A site built largely from small hydrocarbon side chains and an aromatic ring, with charged groups among them, poses a double problem: a binder has to cover the nonpolar surface without stranding the polar atoms beside it. Such was the site on a type 11 methyltransferase from Gammaproteobacteria, addressed here by a helical minibinder of 67 residues. All structures and outcomes below were computed from a model, and none was verified by measurement.

Target sequence: MMNISFSEPERLKAIFDSENREEWQKTSHIIRSLALKENEIIADIGAGTGYFSEIFSHTIKEGKIYSIDCEPNMVAYMRNRFSSEAFNNIKVILSQPDDPSIPPRVDTVFIANTYRFIQNRDAFLNKMREQTSRKTKFVIVDFRGSNARVSPQLAIDEVQRAGFEVVDFDVAGCPEHYILTFTLN

Starting binder: MSALEKYAKKDLEKAKRFIKKAKKSGKKTPEIIKTAKGLLDALIFYSDYIDEEELEKYAKELEEIIK

This is the structural model for those sequences.
Amino acid sequence: MMNISFSEPERLKAIFDSENREEWQKTSHIIRSLALKENEIIADIGAGTGYFSEIFSHTIKEGKIYSIDCEPNMVAYMRNRFSSEAFNNIKVILSQPDDPSIPPRVDTVFIANTYRFIQNRDAFLNKMREQTSRKTKFVIVDFRGSNARVSPQLAIDEVQRAGFEVVDFDVAGCPEHYILTFTLN
Amino acid sequence: MSALEKYAKKDLEKAKRFIKKAKKSGKKTPEIIKTAKGLLDALIFYSDYIDEEELEKYAKELEEIIK
Repeated sequence: MMNISFSEPERLKAIFDSENREEWQKTSHIIRSLALKENEIIADIGAGTGYFSEIFSHTIKEGKIYSIDCEPNMVAYMRNRFSSEAFNNIKVILSQPDDPSIPPRVDTVFIANTYRFIQNRDAFLNKMREQTSRKTKFVIVDFRGSNARVSPQLAIDEVQRAGFEVVDFDVAGCPEHYILTFTLN
Repeated sequence: MSALEKYAKKDLEKAKRFIKKAKKSGKKTPEIIKTAKGLLDALIFYSDYIDEEELEKYAKELEEIIK
């Protein structure tokens, strides 16, 4: 989700993985809000260095994590990070910038710190709708600061315009971020 | 009603219920303080959708819980 070389993913992993109590409390809130089943199939869109994907792998022991990113350097990083048998429930996928490349039968599509950076969000949302089903749950987690590139209202308007139904919107659990949950109806 | 207006009303009611429960318990655990901070942030985020007097009242009560 950034302009990054291969050496940059290791630096960004260190930043993302640094122990910060406030960051861990936000992460825990996000994970609880997803209500993941042990057999969940989740697509982590814009997975970056794999921060959430690793957490998902420990929660979803009987399911699968698709770690999807359009940046080849991020994909290469994650393939190395998740190469051991301990992560046999993770599959890393290289996508295109405006195409989420969601495999069939995904239960949850999770889009963290990614949505605001997508150039053609309408095309992205339309492809997401085409690649999924009415049983799929969608979750965007993104920045809500006053000068956000995509305001929460704009994100809501965009998903509704693309034919999704908003089922929850939460700003109480994460300073500086919102959690937008939506489905096809 | 906009989606934000709907969720502003939802979070205002959550704040009211939380404040009532916190006052009854009289406890200031780290979890209670964290929840109060989150609700205060939410009410500030929704300020354009909440009556000014109501916002001020409940924000002040949340600040007392955080203190």

The binder's first helix laid Ala3, Leu4 and Tyr7 across a target helix bearing Ile156 and a strand running from Val166 to Phe169. Its second helix brought Ala42, Phe45 and Tyr46 to the target's Phe169 and the loop that follows. Each trial mutated the incumbent, the best design so far, and was judged against it.

The first trial combined Y7F and F45Y. The binder's Tyr7 had lain against the target's Val166, Asp168 and Phe169 and hydrogen-bonded to the Asp168 backbone, while Phe45 sat among the target's Arg144, Pro152, Phe169 and Val171. The variant was predicted to bind worse. Both new rings kept the same neighbors, but the hydrogen bond was gone. That loss, or the cost of bringing a hydroxyl into the mostly nonpolar surroundings of position 45, may have been responsible.

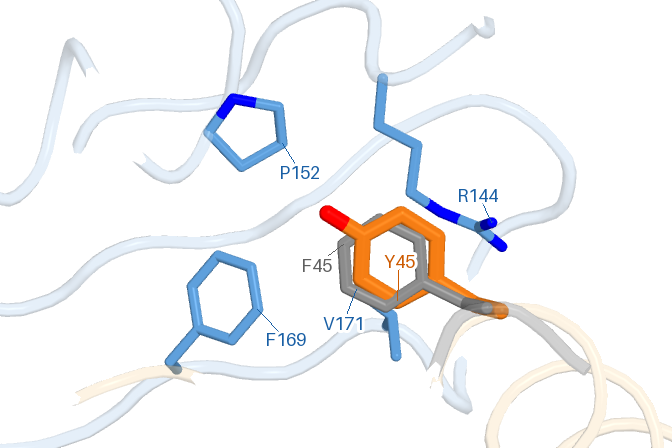
F45Y beside the target's Arg144, Pro152, Phe169 and Val171, with the old side chain gray, the new one orange and target residues blue. The close-ups each come from a single predicted structure, whose polar contacts are dashed; only those that persist from model to model count as bonds in the text.

Trial 2 made L4M and K10Y. Leu4 had rested on the target's Gln153, Ile156 and Phe169, and Lys10 had formed a salt bridge with its Asp168. The calculation strongly disfavored the pair and gave no reliable binding geometry. Tyrosine could not replace the ion pair, and flexible methionine may have fitted less snugly than leucine.

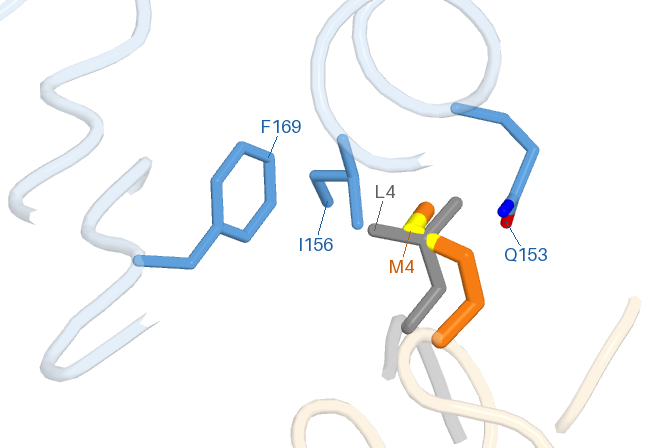
L4M with the target's Gln153, Ile156 and Phe169.

In trial 3, L4F and F45E replaced two binder residues that both touched the target's Phe169. Predicted binding was far worse, and the model could not place the binder with confidence. Glutamate might in principle pair with the target's Arg144, but it would also put a charge against Pro152 and Val171, and a rigid ring may have crowded position 4.

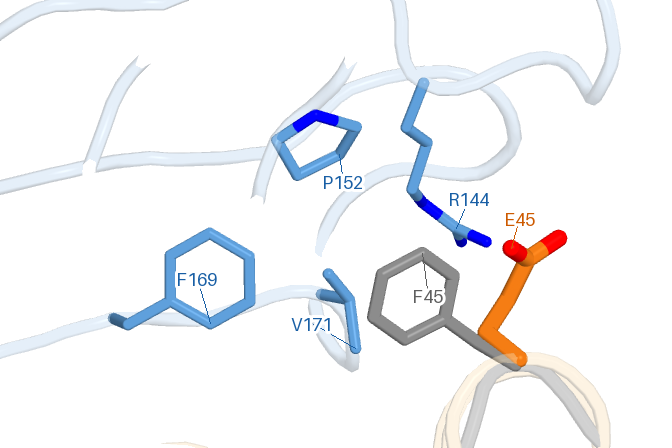
F45E laid onto the earlier design's pose, with the target's Arg144, Pro152, Phe169 and Val171.

Trial 4 altered the second helix with G38Q, F45W and Y46A. Gly38 had only grazed the target's Val171 and Ala172, whereas Phe45 and Tyr46 both pressed on Phe169 and Val171. This set was heavily disfavored by the calculation. No dependable complex emerged to inspect, though trimming Tyr46 to a methyl group would plausibly have uncovered much nonpolar surface.

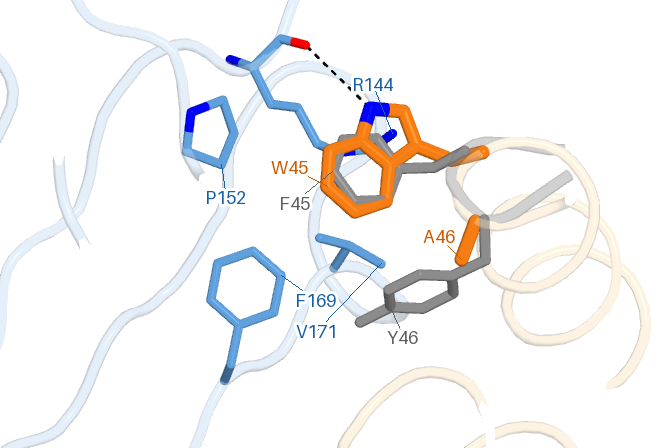
F45W and Y46A near the target's Arg144, Pro152, Phe169 and Val171.

Y7H, K10T and L39S made up trial 5. Tyr7 and Lys10 had supplied the polar links to the target's Asp168, and Leu39 had just brushed its Ala172. The design was predicted to bind worse, with an uncertain placement. The shorter side chains probably fell short of the strand, and serine may have weakened the binder's helix.

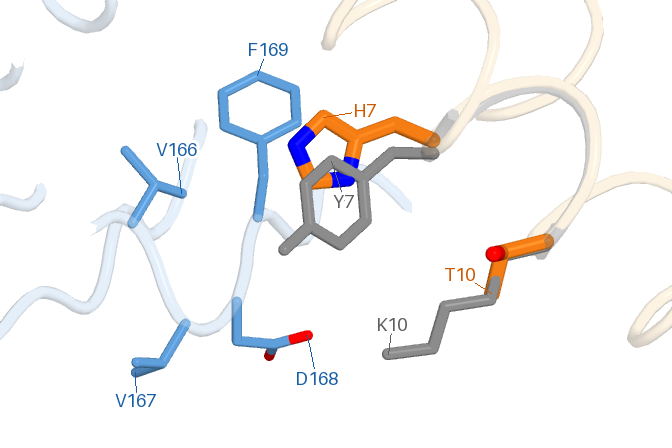
Y7H and K10T laid onto the earlier design's pose, along the target's Val166 to Phe169.

Trial 6 brought A3V, S25T and G38Q. Ala3 had touched the target's Ile156, the binder's Ser25 had no lasting contact, and Gly38 lay at the fringe of the loop. The calculation strongly favored this variant, which became the incumbent with all three mutations. Val3 reached both Ile156 and the target's Val166, which Tyr7 no longer touched, and Gln38 settled against Ala172; Thr25 remained out of contact. Fuller packing at both ends of the interface was a likely cause, perhaps helped by removing a flexible glycine from a helix, but no mutation could be credited alone. In this complex Tyr7 hydrogen-bonded to the backbone of the target's Val167, and Lys10 scarcely reached Asp168.

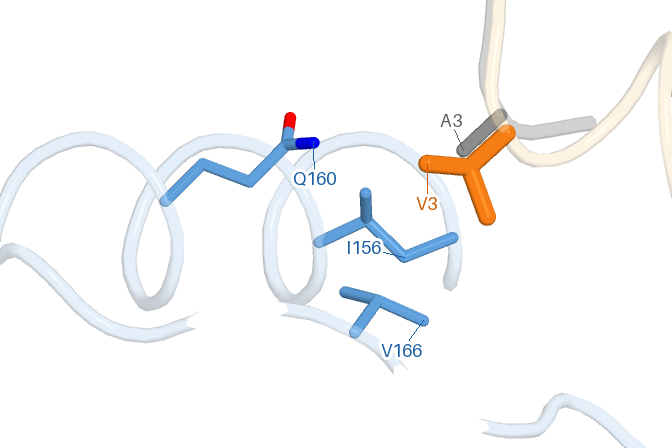
A3V with the target's Ile156, Gln160 and Val166.

In trial 7 the mutations were F45W, Y46L and Y58R. The aromatic pair at 45 and 46 had shared the target's Phe169 and Val171, while Tyr58, on the binder's third helix, had no steady partner. The result was predicted to bind much worse. Trp45 kept its predecessor's neighbors and hydrogen-bonded to the Arg144 backbone, and Ala42 gained Val171, but Leu46 lost Phe169 and Gln38 left Ala172. Losing the ring at 46 was a plausible cause, although Arg58 might also have disturbed the binder's fold.

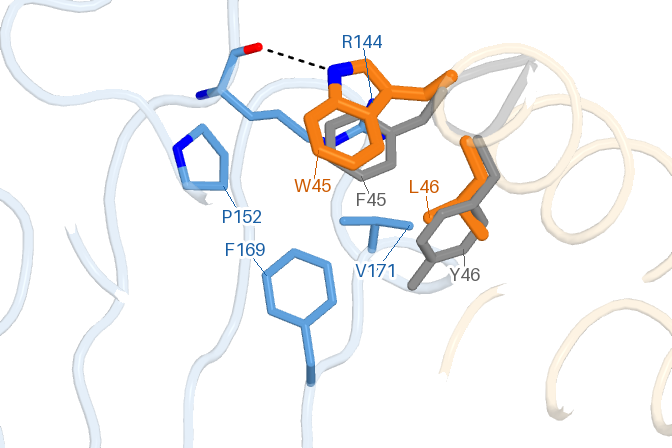
F45W and Y46L among the target's Arg144, Pro152, Phe169 and Val171.

Trial 8 introduced V3I, K10W and F45M. Val3 had spanned the target's Ile156 and Val166, Lys10 had been marginal at Asp168, and Phe45 had occupied the space between Arg144 and Val171. The calculation disfavored them by a wide margin and found no trustworthy arrangement. All the replacements were hydrophobic, which suggested that shape mattered too; methionine, for one, lacks the flat face of a ring.

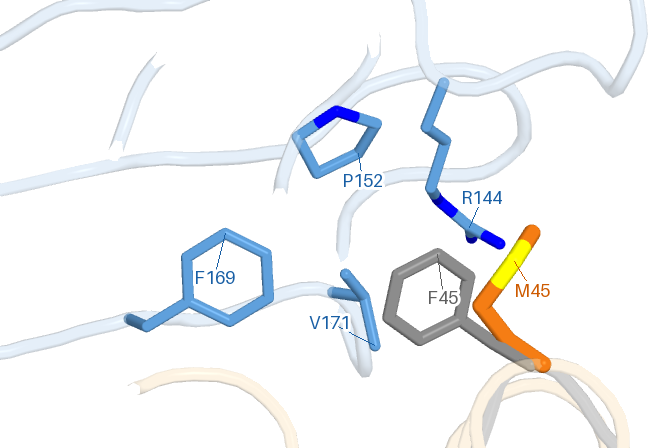
F45M laid onto the earlier design's pose, with the target's Arg144, Pro152, Phe169 and Val171.

Trial 9 joined Y7H, Q38T and Y46F. Besides its backbone hydrogen bond, Tyr7 had touched the target's Asp168 and Phe169; Gln38 had covered Ala172, and Tyr46 had met Phe169 and Val171. Binding was predicted to be far worse. His7 retained only Phe169 and Thr38 hardly reached Ala172, while Phe46 kept the tyrosine's contacts. The shortened side chains at 7 and 38 were therefore the likelier causes.

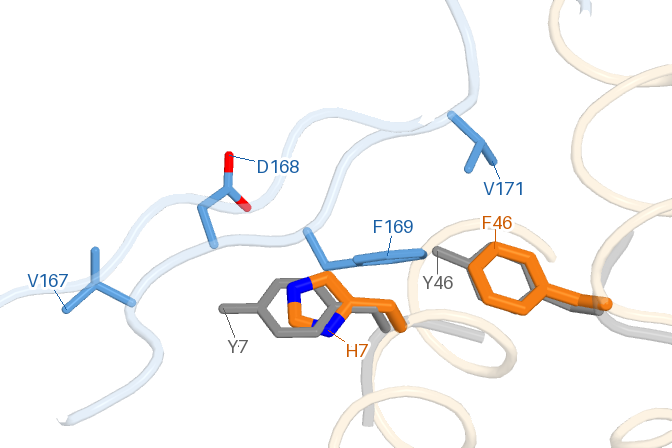
Y7H and Y46F with the target's Val167, Asp168, Phe169 and Val171.

L4R, Q38K and A42L followed in trial 10. Leu4 had leaned on the target's Gln153, Ile156 and Phe169, and both Gln38 and Ala42 on its Ala172. Strongly disfavored by the calculation, the variant had no well-defined position on the target. Two charges had been directed at largely nonpolar surface, and leucine may have been too bulky where alanine had already made contact.

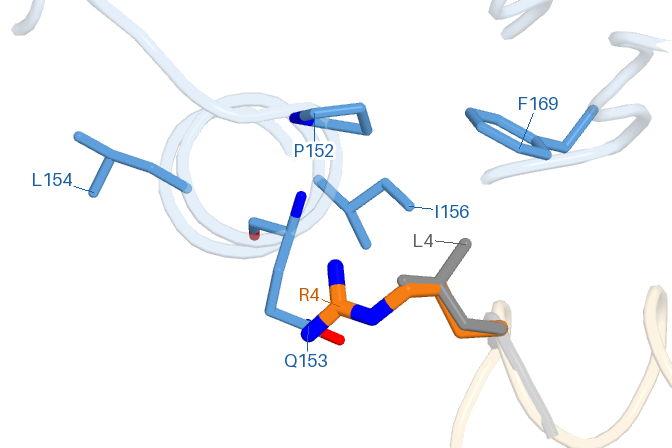
L4R laid onto the earlier design's pose, near the target's Pro152, Gln153, Ile156 and Phe169.

Trial 11 added two hydroxyl groups through A42S and F45Y. Ala42 had faced the target's Ala172, and Phe45 its Arg144, Pro152, Phe169 and Val171. The design was predicted to bind far worse. Ser42 stayed on Ala172, but Tyr45 lost Pro152 and Phe169. A hydroxyl is costly to strip of water unless it finds a partner, and neither gained a hydrogen bond to the target, which may explain the decline.

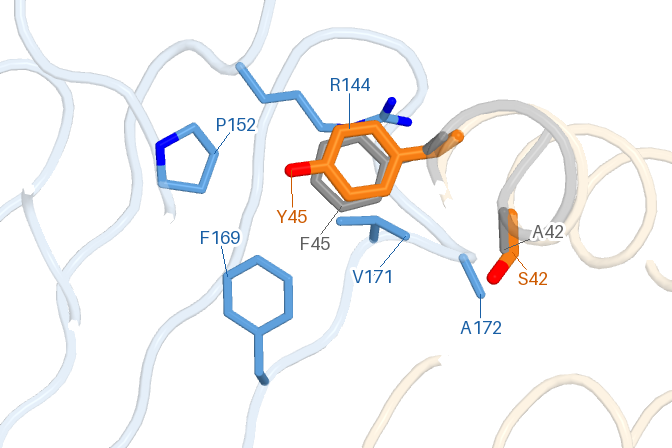
F45Y and A42S with the target's Arg144, Pro152, Phe169, Val171 and Ala172.

In trial 12, Y7K and Q38H replaced the tyrosine bonded to the target's Val167 backbone and the glutamine resting on its Ala172. The calculation sharply disfavored the combination, leaving the docking unresolved. Although lysine offered a charge complementary to the target's Asp168, it probably could not reproduce a ring's packing on Phe169. The share due to His38 was unknown.

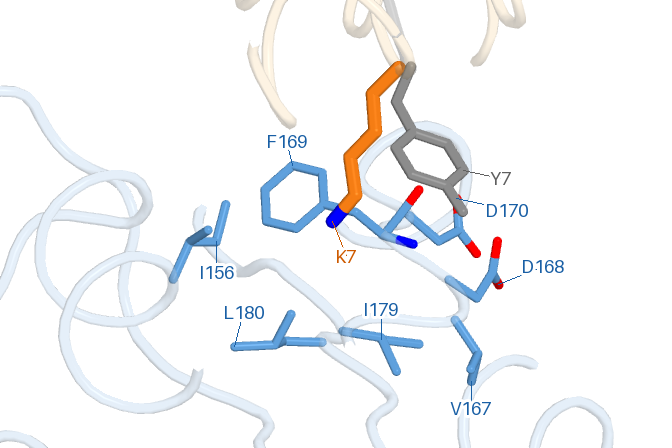
Y7K laid onto the earlier design's pose, with target residues including Val167, Asp168 and Phe169.

Trial 13 paired F18L with Q38L. The binder's Phe18 had made no sustained contact, and Gln38 had lain on the target's Ala172. This design was predicted to bind better and became the incumbent, carrying both mutations forward. Leu38 kept Ala172 and extended to the target's Pro175, a nonpolar pair that should suit leucine better than an amide. Leu18 stayed off the interface, though an effect through the binder's own packing could not be excluded.

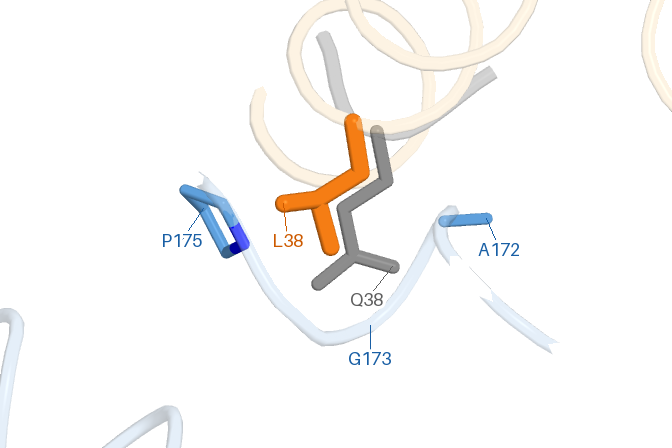
Q38L beside the target's Ala172, Gly173 and Pro175.

Trial 14 comprised K34E, F45W and E52N. The binder's Lys34 had skimmed the target's Gln25, Phe45 had held its place between Arg144 and Val171, and Glu52 had no regular partner. Predicted binding was essentially unchanged, and the incumbent stayed. Glu34 and Asn52 remained peripheral. Trp45 again hydrogen-bonded to the Arg144 backbone and Ala42 gained Val171, but Leu38 lost Ala172. The larger ring thus seemed tolerable, with gains and losses perhaps cancelling.

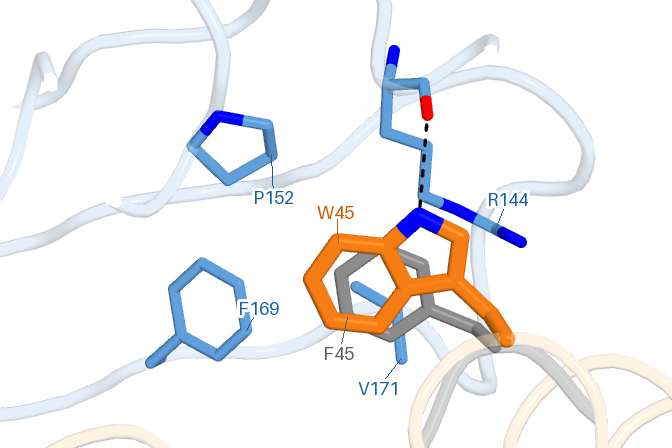
F45W with the target's Arg144, Pro152, Phe169 and Val171.

In trial 15, F45W came with Y7A, changing both the ring beside the target's Pro152 and the tyrosine that touched Val167, Asp168 and Phe169. The calculation disfavored the pair. Ala7 kept only Phe169, and Trp45 held the usual neighbors without a hydrogen bond. The binder's Val3 reached Phe169, while Lys10 regained its salt bridge to Asp168 and bonded to the Phe169 backbone. These adjustments apparently fell short of replacing the tyrosine.

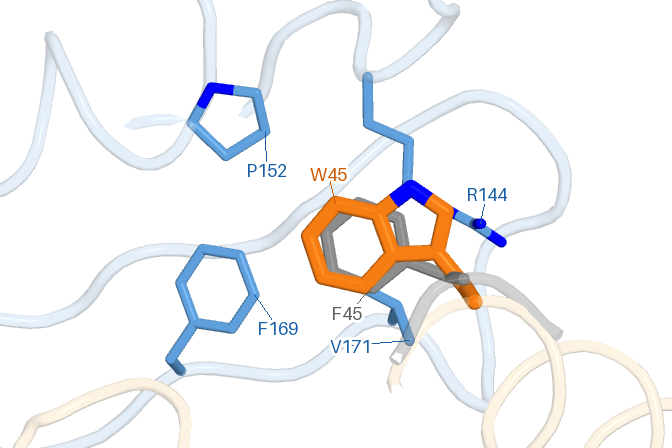
F45W among the target's Arg144, Pro152, Phe169 and Val171.

Trial 16 applied V3T and Y7K to the first helix, where Val3 had bridged the target's Ile156 and Val166 and Tyr7 had followed the strand. Predicted binding fell steeply, and no convincing complex formed. Threonine resembles valine in shape but would have turned a hydroxyl toward hydrocarbon, probably compounding the loss of the ring.

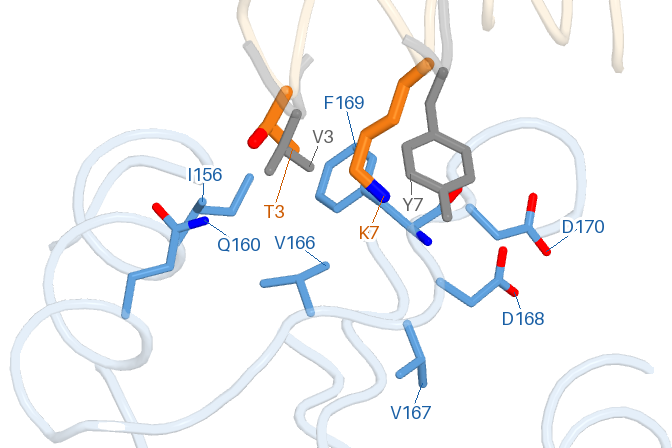
V3T and Y7K laid onto the earlier design's pose, with target residues including Ile156, Val166 and Phe169.

A42V and F45W, in trial 17, enlarged the residue facing the target's Ala172 and the ring lying between its Arg144 and Val171. The variant was predicted to bind much worse. Val42 touched both Val171 and Ala172, and Trp45 bonded to the Arg144 backbone, yet Leu38 lost Pro175. Since tryptophan had been tolerated in trial 14, the branched valine, alone or together with it, may have propped the helix away from the loop.

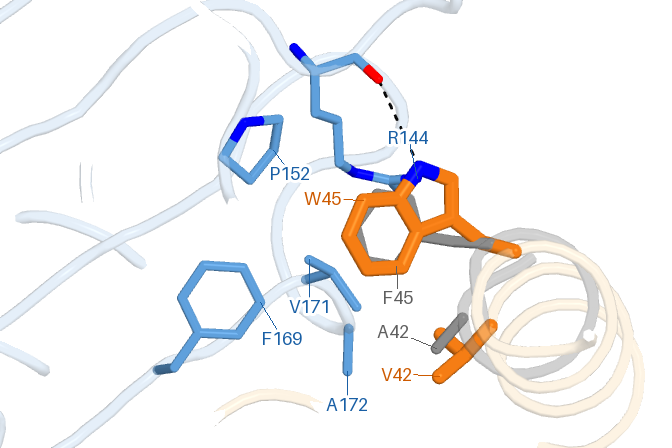
F45W and A42V with the target's Arg144, Pro152, Phe169, Val171 and Ala172.

Trial 18 made V3N and L4I at the neighboring positions that had shared the target's Ile156, with Val3 also on Val166 and Leu4 on Gln153 and Phe169. The calculation strongly disfavored them and yielded no credible placement. Asparagine would have brought an amide to a nonpolar patch, and isoleucine, branching nearer the backbone, may not have matched leucine's reach.

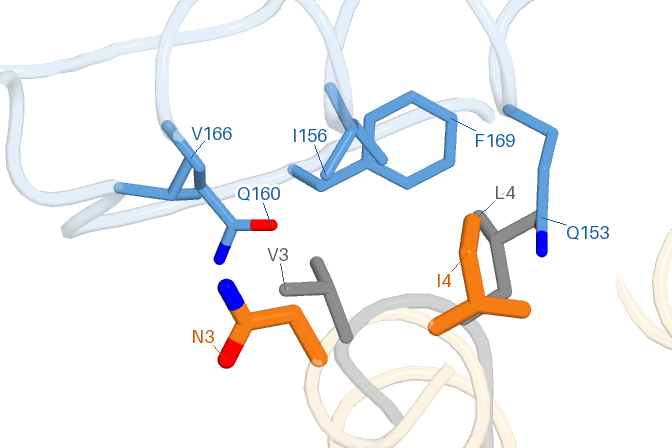
L4I and V3N with the target's Gln153, Ile156, Gln160, Val166 and Phe169.

The best design overall was that of trial 13, which differed from the start by A3V, F18L, S25T and G38L. It was predicted to bind far better than the starting binder, with a confidently modelled interface.

Final binder: MSVLEKYAKKDLEKAKRLIKKAKKTGKKTPEIIKTAKLLLDALIFYSDYIDEEELEKYAKELEEIIK

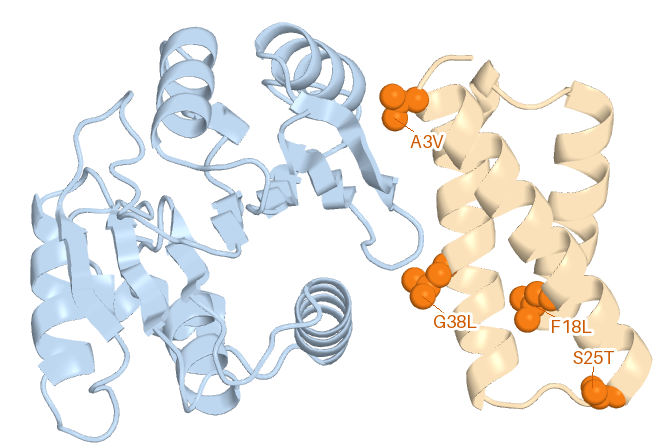
The final complex, with the target pale blue, the binder pale orange and the side chains that differ from the start as orange spheres.

The predictions favored a binder that surrounded the target's Phe169 with Leu4, Tyr7, Phe45 and Tyr46, then extended the nonpolar cover with Val3 on Ile156 and Val166 and Leu38 on Ala172 and Pro175. Position 7 did best with tyrosine, which offered both a ring and a hydrogen bond to the target's backbone. Position 45 suited phenylalanine and could tolerate tryptophan, position 46 appeared to need a ring, and position 42 fared best as a small alanine. Charge pairing lay at the margin, where the binder's Asp41 met the target's Arg144 in the final model.

The calculation disfavored designs that put polar or charged side chains at positions 3, 4 or 45, replaced Tyr7, Tyr46 or even Leu4, or added bulk or a hydroxyl at 42. Because every trial changed several residues, these preferences remained inferences, but together they pointed to keeping the aromatic center intact and fitting modest hydrocarbon side chains around its edges.